How can a nanobody grip a helical surface where oily leucine, methionine and phenylalanine side chains lie beside charged lysines and carboxylates? It has to cover the nonpolar patch without stranding a charge away from water. That is the problem posed by our target, a DUF2960 domain-containing protein from Tolumonas.

Target sequence: MALKISYSYKGQPRLIQYANDKYHDIYEAIAAEEGVDLRAYLAMERQLASLTKKVGAVKDFRDNKFLEFGFNDIKVIKE

Starting nanobody: EVQLVESGGGLVQAGGSLRLSCAASGFTSSIVLMDWYRQAPGKQRVVVASIFSDGNTLYSNSVKGRFTISRDNAKNTVYLQMNSLKPEDTAVYYCAAFALDTKTDIYRLYWGQGTQVTVSS

Here is the predicted structure of the unmutated complex.
């Protein structure tokens, strides 16, 4: 099964191939494609997840941060 | 009304120190983490230091060993002690807080208005 990721970055449409064995998730893949350094973000995300009181907090944090990075309309496309 | 108010910025010579404060008010839920970001002229806003509700801290590599983030829970205030300042530290420093917005049940990242730090050589 081939996977692609559709998104916009700073208003520009993108479509890339996604290989599950190369990246942990689609967010790491699109950040790598656009040259966005996730090291600080991932450290914050891991610490936030260890607090574990509300599952939705991590998703909300990611949504806030990826919008700040310039990503919009992130979709996985199965072929 | 949720507010984050930064203070303590100013002009300082290289090698000097400043202490920034961020007073948080109007939050009706626990703040999960508080951050200091900075934005130098013509650059992107980047995180400098974070302190989590459990007391854990994170620092960017550019400030490790020079800056210390701390929190006074009684005053709901976060501090950034900045030592050994360099001209490269010149930026607007922003406080941010990550907390549940109880009206929408969505966590939000709230921002202060910023305080200018200028380090002269």

All structures and binding changes here come from computational prediction, with nothing measured in the lab. Residues are numbered sequentially along each chain, without an antibody scheme. Every mutation is in the binder, and each step is compared with the parent, the best design so far.

## Step 1: D54Y

Can tyrosine replace this CDR2 aspartate? D54Y ranks far lower. Binder Asp54 hydrogen-bonds to target Gln47 and rests against Leu51, whereas the variant cannot be placed reliably. A large ring may fit poorly where a short, polar side chain sits.

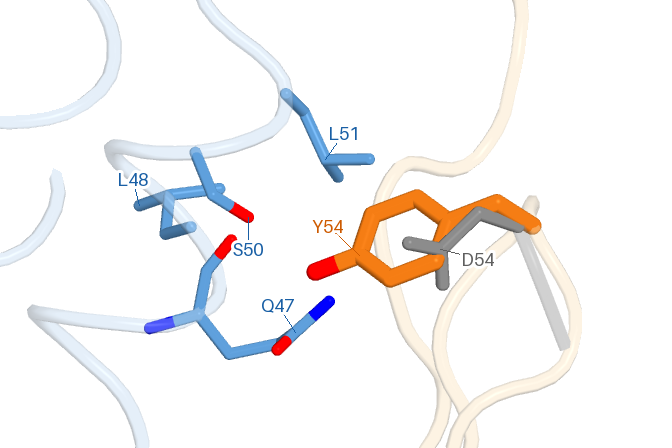
D54Y overlaid on the parent's pose near target Gln47, Leu48 and Leu51, with the old side chain gray, the new orange and target residues blue. Here and below, any dashes link polar atoms that lie close in one sampled model; the text follows the consensus of the predictions, so the two can differ.

## Step 2: L33Q

What if CDR1 becomes more polar? L33Q is predicted to be very harmful. Binder Leu33 only grazes target Met44, Leu48 and Phe61, yet glutamine leaves no dependable complex. Its amide probably finds no hydrogen-bond partner among those oily neighbours.

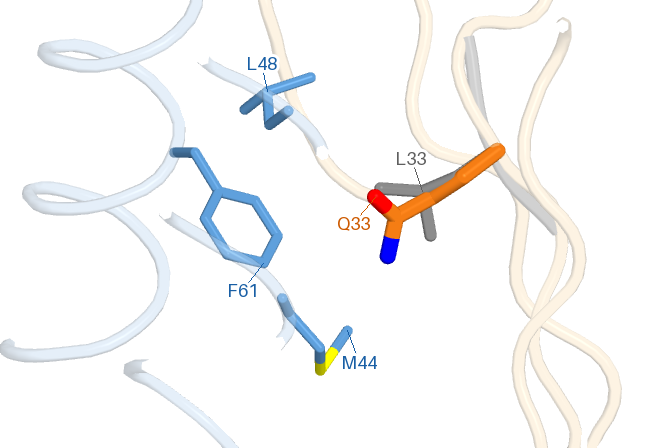
L33Q overlaid on the parent's pose beside target Met44, Leu48 and Phe61.

## Step 3: S50R+F52I+L109H

How does S50R+F52I+L109H fare? Predicted binding is greatly reduced. In the parent, Phe52 covers target Met44, Gln47, Leu48 and Leu51, Ser50 brushes target Met44, and Leu109 meets target Asn64. The variant's placement is uncertain; losing the ring or putting charge near the methionine could each contribute.

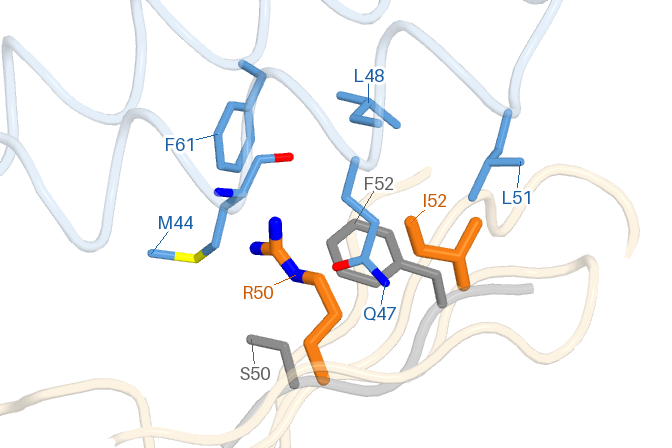
F52I and S50R with target Met44, Gln47, Leu48, Leu51 and Phe61.

## Step 4: V32I+S50L+N56R

Suppose three side chains grow, through V32I+S50L+N56R? The variant badly underperforms in silico. Binder Val32 lies against target Leu48, Ser50 near target Met44, and Asn56 against target Gln47. No convincing arrangement replaces these contacts. Crowding is plausible, but we cannot assign it to one mutation.

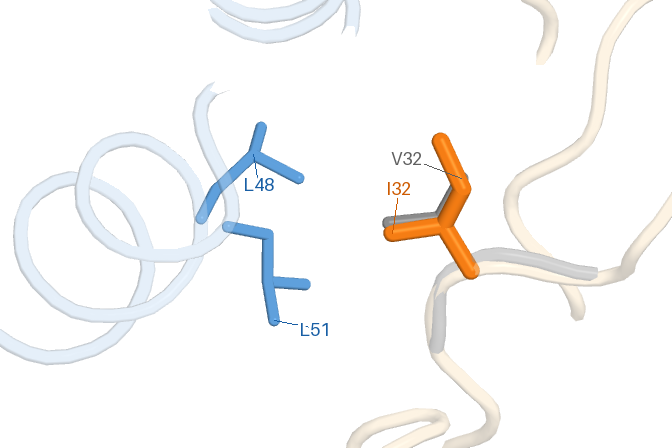
V32I overlaid on the parent's pose near target Leu48 and Leu51.

## Step 5: V32A+D35I+L109F

What follows from trimming a valine, removing a charge and adding a ring? V32A+D35I+L109F ranks higher and becomes the parent.

Where Leu109 in CDR3 met only target Asn64, Phe109 also reaches Phe61 and Lys65. A broad ring suits both an aromatic neighbour and lysine's hydrocarbon stem. Meanwhile, binder Ala32 retreats from target Leu48, Ile35 grazes target Met44 as the aspartate did, and binder Val47 loses its packing on that methionine. The ring is a tempting explanation, though its effect is not isolated.

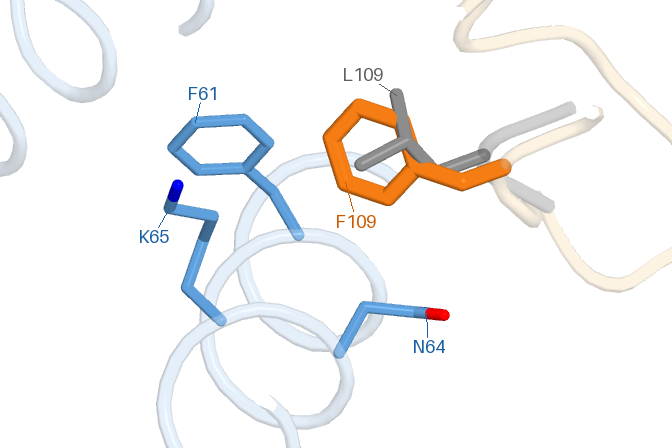
L109F with target Phe61, Asn64 and Lys65.

## Step 6: L33I+S50Y+F52P

Can the CDR2 ring move to position 50, as in L33I+S50Y+F52P? This ranks far below the parent. Binder Leu33, now against target Phe61, changes shape, and the Phe52 ring spanning target Met44 to Leu51 disappears. No reliable pose emerges. Proline may also distort the backbone, and tyrosine may crowd target Met44.

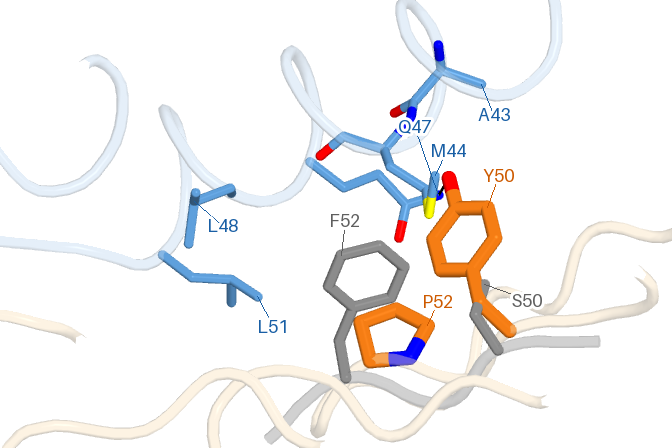
F52P and S50Y with target Ala43, Met44, Gln47, Leu48 and Leu51.

## Step 7: D54M

Would a flexible, nonpolar side chain suit position 54? D54M is predicted to be strongly harmful. Methionine cannot reproduce the aspartate's hydrogen bond to target Gln47, and no trustworthy pose shows it against target Leu51. Together with tyrosine, it suggests a preference here for small size, polarity or negative charge.

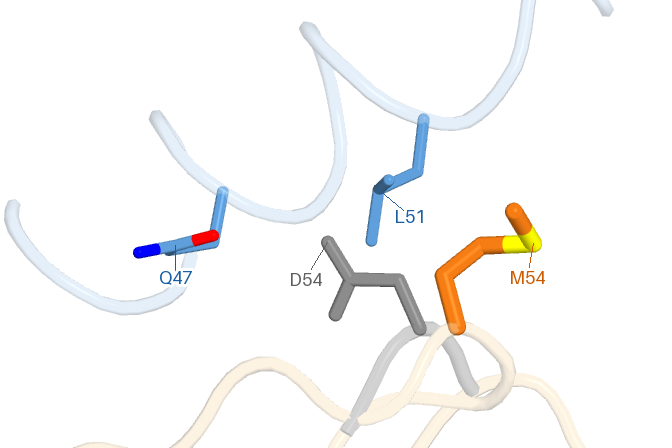
D54M with target Gln47 and Leu51.

## Step 8: L33K+L58Y+I106R

What about two positive charges and a tyrosine? L33K+L58Y+I106R sharply reduces predicted binding. The parent sets Leu33 against target Phe61, Leu58 against target Ala43 and Met44, and Ile106 against target Asp60. The new contacts are unresolved. Given the glutamine result, lysine at 33 is a reasonable suspect.

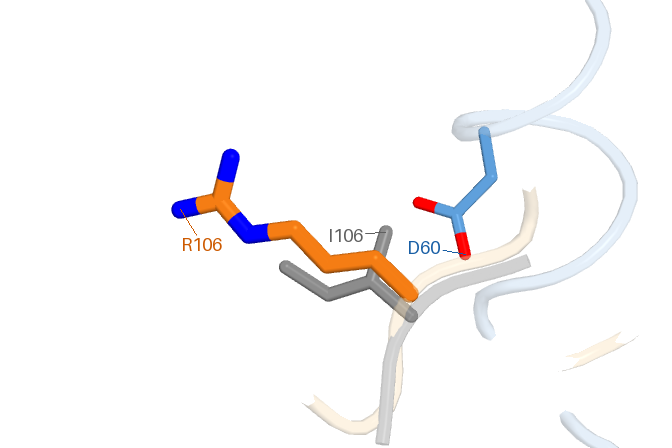
I106R overlaid on the parent's pose beside target Asp60.

## Step 9: D105W+Y107F+F109I

How does a less polar CDR3 behave? D105W+Y107F+F109I ranks much lower. It removes binder Asp105's salt bridge to target Lys54, the hydroxyl of Tyr107, which lies along target Lys54, Ala57 and Asp60, and the ring at 109 beside target Phe61. Without a credible complex, these losses cannot be weighed separately.

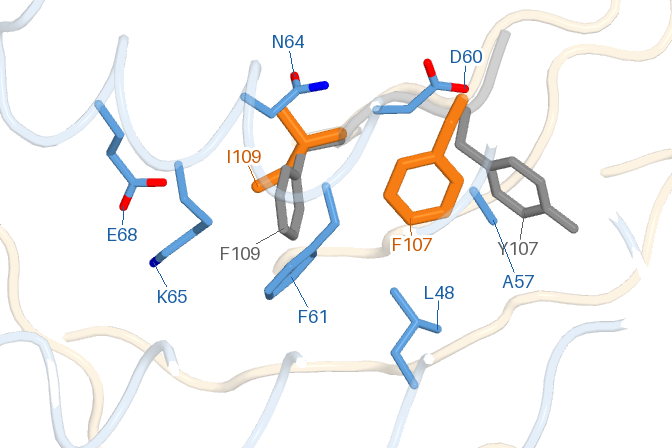
Y107F and F109I overlaid on the parent's pose near target Ala57, Asp60, Phe61, Asn64 and Lys65.

## Step 10: F52W

Is one aromatic as good as another? F52W alone underperforms severely in silico. Binder Phe52 fits against target Met44, Gln47, Leu48 and Leu51, while tryptophan yields no settled binding mode. The site probably selects for ring size and shape as well as hydrophobicity.

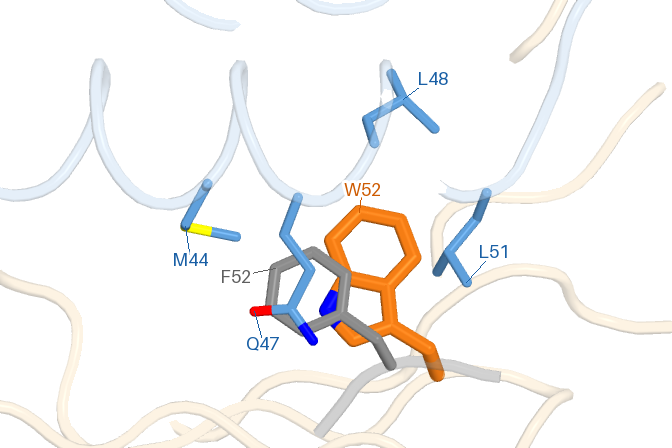
F52W with target Met44, Gln47, Leu48 and Leu51.

## Step 11: I35V+F52W+Y107F

Does that tryptophan behave differently alongside two smaller side chains? I35V+F52W+Y107F ranks far lower. Binder Ile35 skims target Met44, and Tyr107 hydrogen-bonds through its backbone to target Asp60, which phenylalanine could also do. The variant has no assured pose, and since F52W could account for that alone, we learn little about its companions.

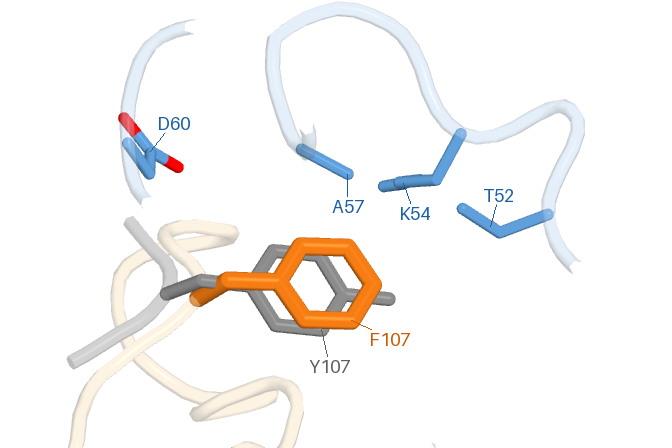
Y107F with target Thr52, Lys54, Ala57 and Asp60.

## Step 12: L33R+T102S+K103R

What happens when arginine in CDR1 accompanies two conservative CDR3 mutations? L33R+T102S+K103R is predicted to be very harmful. Binder Thr102 and Lys103 make no lasting target contact, whereas Leu33 leans on target Phe61. The variant cannot be positioned confidently, but charge entering the oily patch is the likeliest cause.

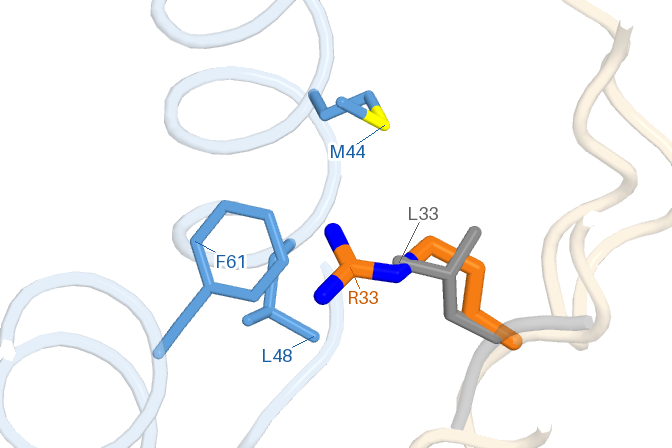
L33R overlaid on the parent's pose beside target Met44, Leu48 and Phe61.

## Step 13: S50I+N56T+Y107H

And two branched residues with a histidine, S50I+N56T+Y107H? Predicted binding is steeply reduced. The parent's Ser50 and Asn56 face target Met44 and Gln47, and its Tyr107 covers target Lys54, Ala57 and Asp60. No clear pose remains, so crowding at 50 and poorer coverage at 107 are only possibilities.

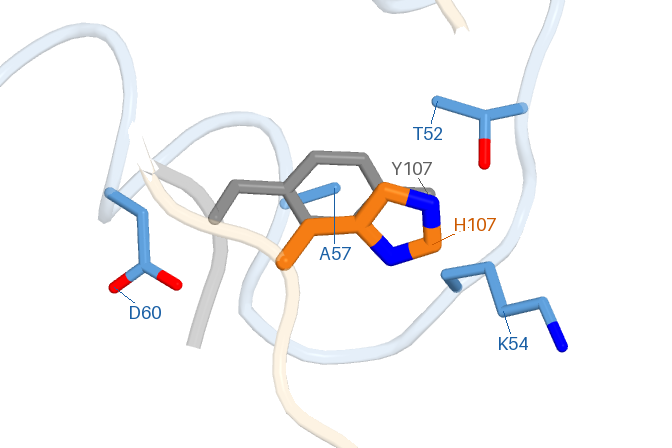
Y107H with target Thr52, Lys54, Ala57 and Asp60.

## Step 14: I106R

What does I106R do by itself? It outperforms the parent in silico and is carried forward. Isoleucine merely rested against target Asp60; arginine keeps that packing and adds a salt bridge. The pairing apparently outweighs repulsion from nearby target Lys59. Recall that this mutation was part of step 8: a poor combination can conceal a useful member.

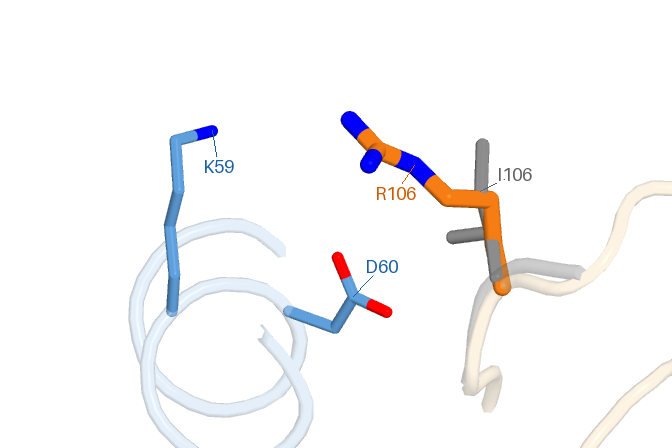
I106R with target Lys59 and Asp60.

## Step 15: F52S+S53D+D105L

Can CDR2 gain polarity while CDR3 gives some up? F52S+S53D+D105L ranks far lower. Serine lacks the surface that binder Phe52 offers the helix, position 53 brings charge near target Leu51, and leucine cannot keep Asp105's salt bridge to target Lys54. Any of these might explain why no firm complex is predicted.

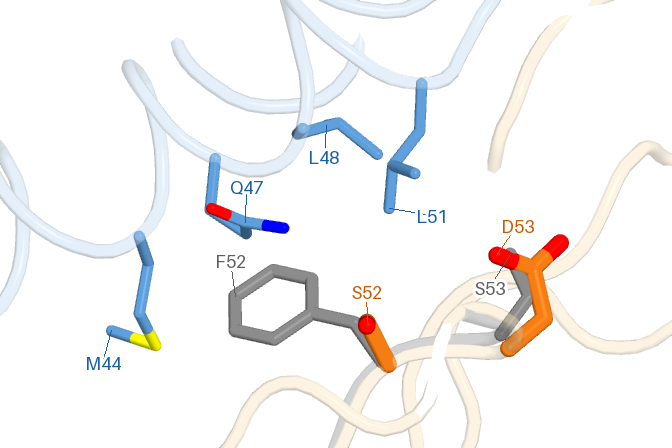
F52S and S53D overlaid on the parent's pose near target Met44, Gln47, Leu48 and Leu51.

## Step 16: S50M+D105S+Y107F

What comes of shedding two hydroxyls and trading an aspartate for serine? S50M+D105S+Y107F greatly underperforms in silico. Binder Met50 presses on target Met44, which serine only brushed, but Ile35 loses its contact there. Ser105 gives up the salt bridge to target Lys54, while Phe107 preserves tyrosine's packing and backbone hydrogen bond. The lost charge pair and the bulk at 50 are both plausible costs.

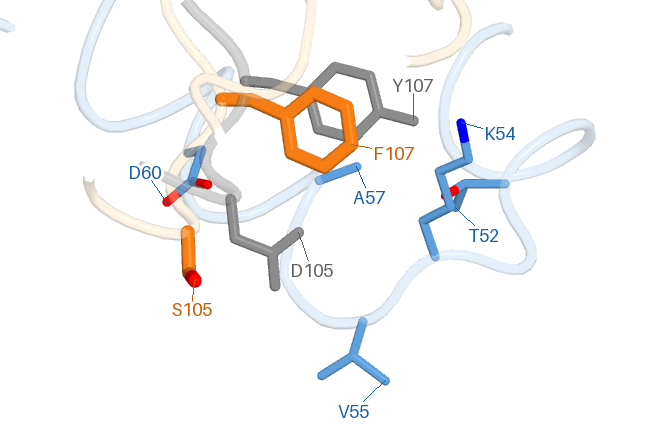
Y107F and D105S with target Lys54, Val55, Ala57 and Asp60.

## Step 17: A32L+L33M+I35D

How does reshaping CDR1 with A32L+L33M+I35D turn out? Predicted binding is improved, and this becomes the parent.

Binder Leu32 reaches target Leu48 and Leu51, where alanine scarcely met Leu48. Met33, nonpolar and flexible, extends leucine's contact with target Phe61 to Met44 and Leu48. Asp35 touches target Met44 more lightly than isoleucine did.

Elsewhere, binder Arg45 gains a salt bridge to target Glu68. Target Gln47 gains packing from binder Leu58 but loses Asn56's packing and Asp54's hydrogen bond, so that bond alone may not explain the preference at 54. Fuller coverage of the oily patch probably helps, though no single mutation can take the credit.

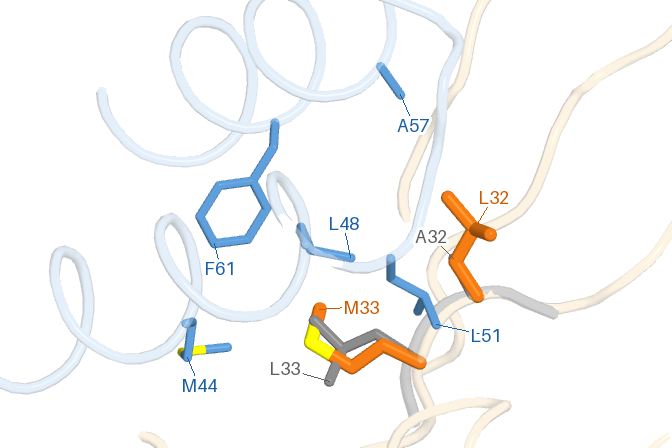
L33M and A32L with target Met44, Leu48, Leu51, Ala57 and Phe61.

## Step 18: S50K

Is there room for lysine at position 50? S50K is predicted to be strongly harmful, and the parent stays. Lys50 packs against target Met44, which serine hardly reached, while binder Met33 and Val47 lose their hold on it. Binder Arg45 also loses its salt bridge to target Glu68. New hydrogen bonds, from binder Tyr37 to target Glu68 and binder Asp54 to target Gln47, do not compensate. Lysine seems to displace better-suited neighbours.

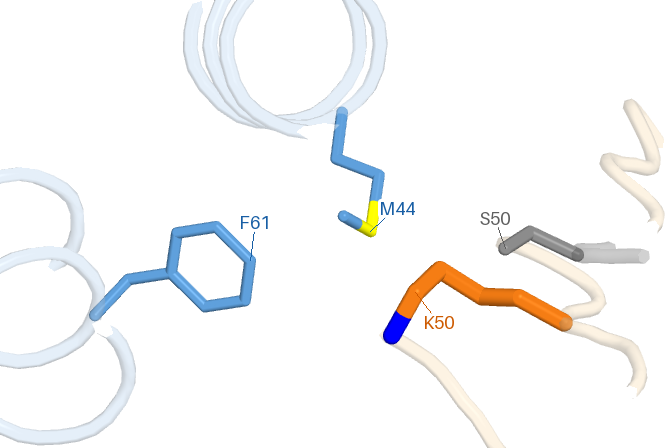
S50K with target Met44 and Phe61.

## What does this target want?

The best design comes from step 17 and ranks far higher than the start, with a confidently predicted interface. It carries V32L+L33M+I106R+L109F, position 35 having returned to aspartate.

Final sequence: EVQLVESGGGLVQAGGSLRLSCAASGFTSSILMMDWYRQAPGKQRVVVASIFSDGNTLYSNSVKGRFTISRDNAKNTVYLQMNSLKPEDTAVYYCAAFALDTKTDRYRFYWGQGTQVTVSS

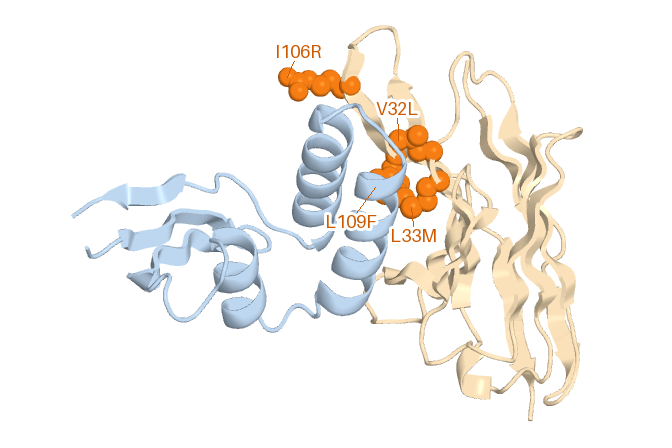
The final complex, with the target pale blue, the binder pale orange and side chains that differ from the start as orange spheres.

The predictions favor a closely fitted nonpolar cover for target Met44, Leu48, Leu51 and Phe61. The binder supplies Leu32, Met33 and Phe52, supported by Val47, Leu58 and Phe98, with Phe109 extending the cover toward target Asn64 and Lys65. The choices at 32, 33 and 109 are supported only in combination.

Around that patch, they favor polar partners. Binder Arg106 pairs with target Asp60, the one gain isolated by a single mutation, and Tyr107 adds packing and a backbone hydrogen bond. In the framework, Tyr37 hydrogen-bonds to target Lys65, while Arg45 and Trp111 meet target Glu68, though none of these three is varied here.

They also favor keeping the binder's small Ser50 and polar Asp54. Every larger residue tried at 50 belongs to a much lower-ranked variant, although only lysine is tested alone. The predictions likewise argue against polar or charged residues at 33, replacing Phe52 even with tryptophan, and bulky, less polar residues at 54.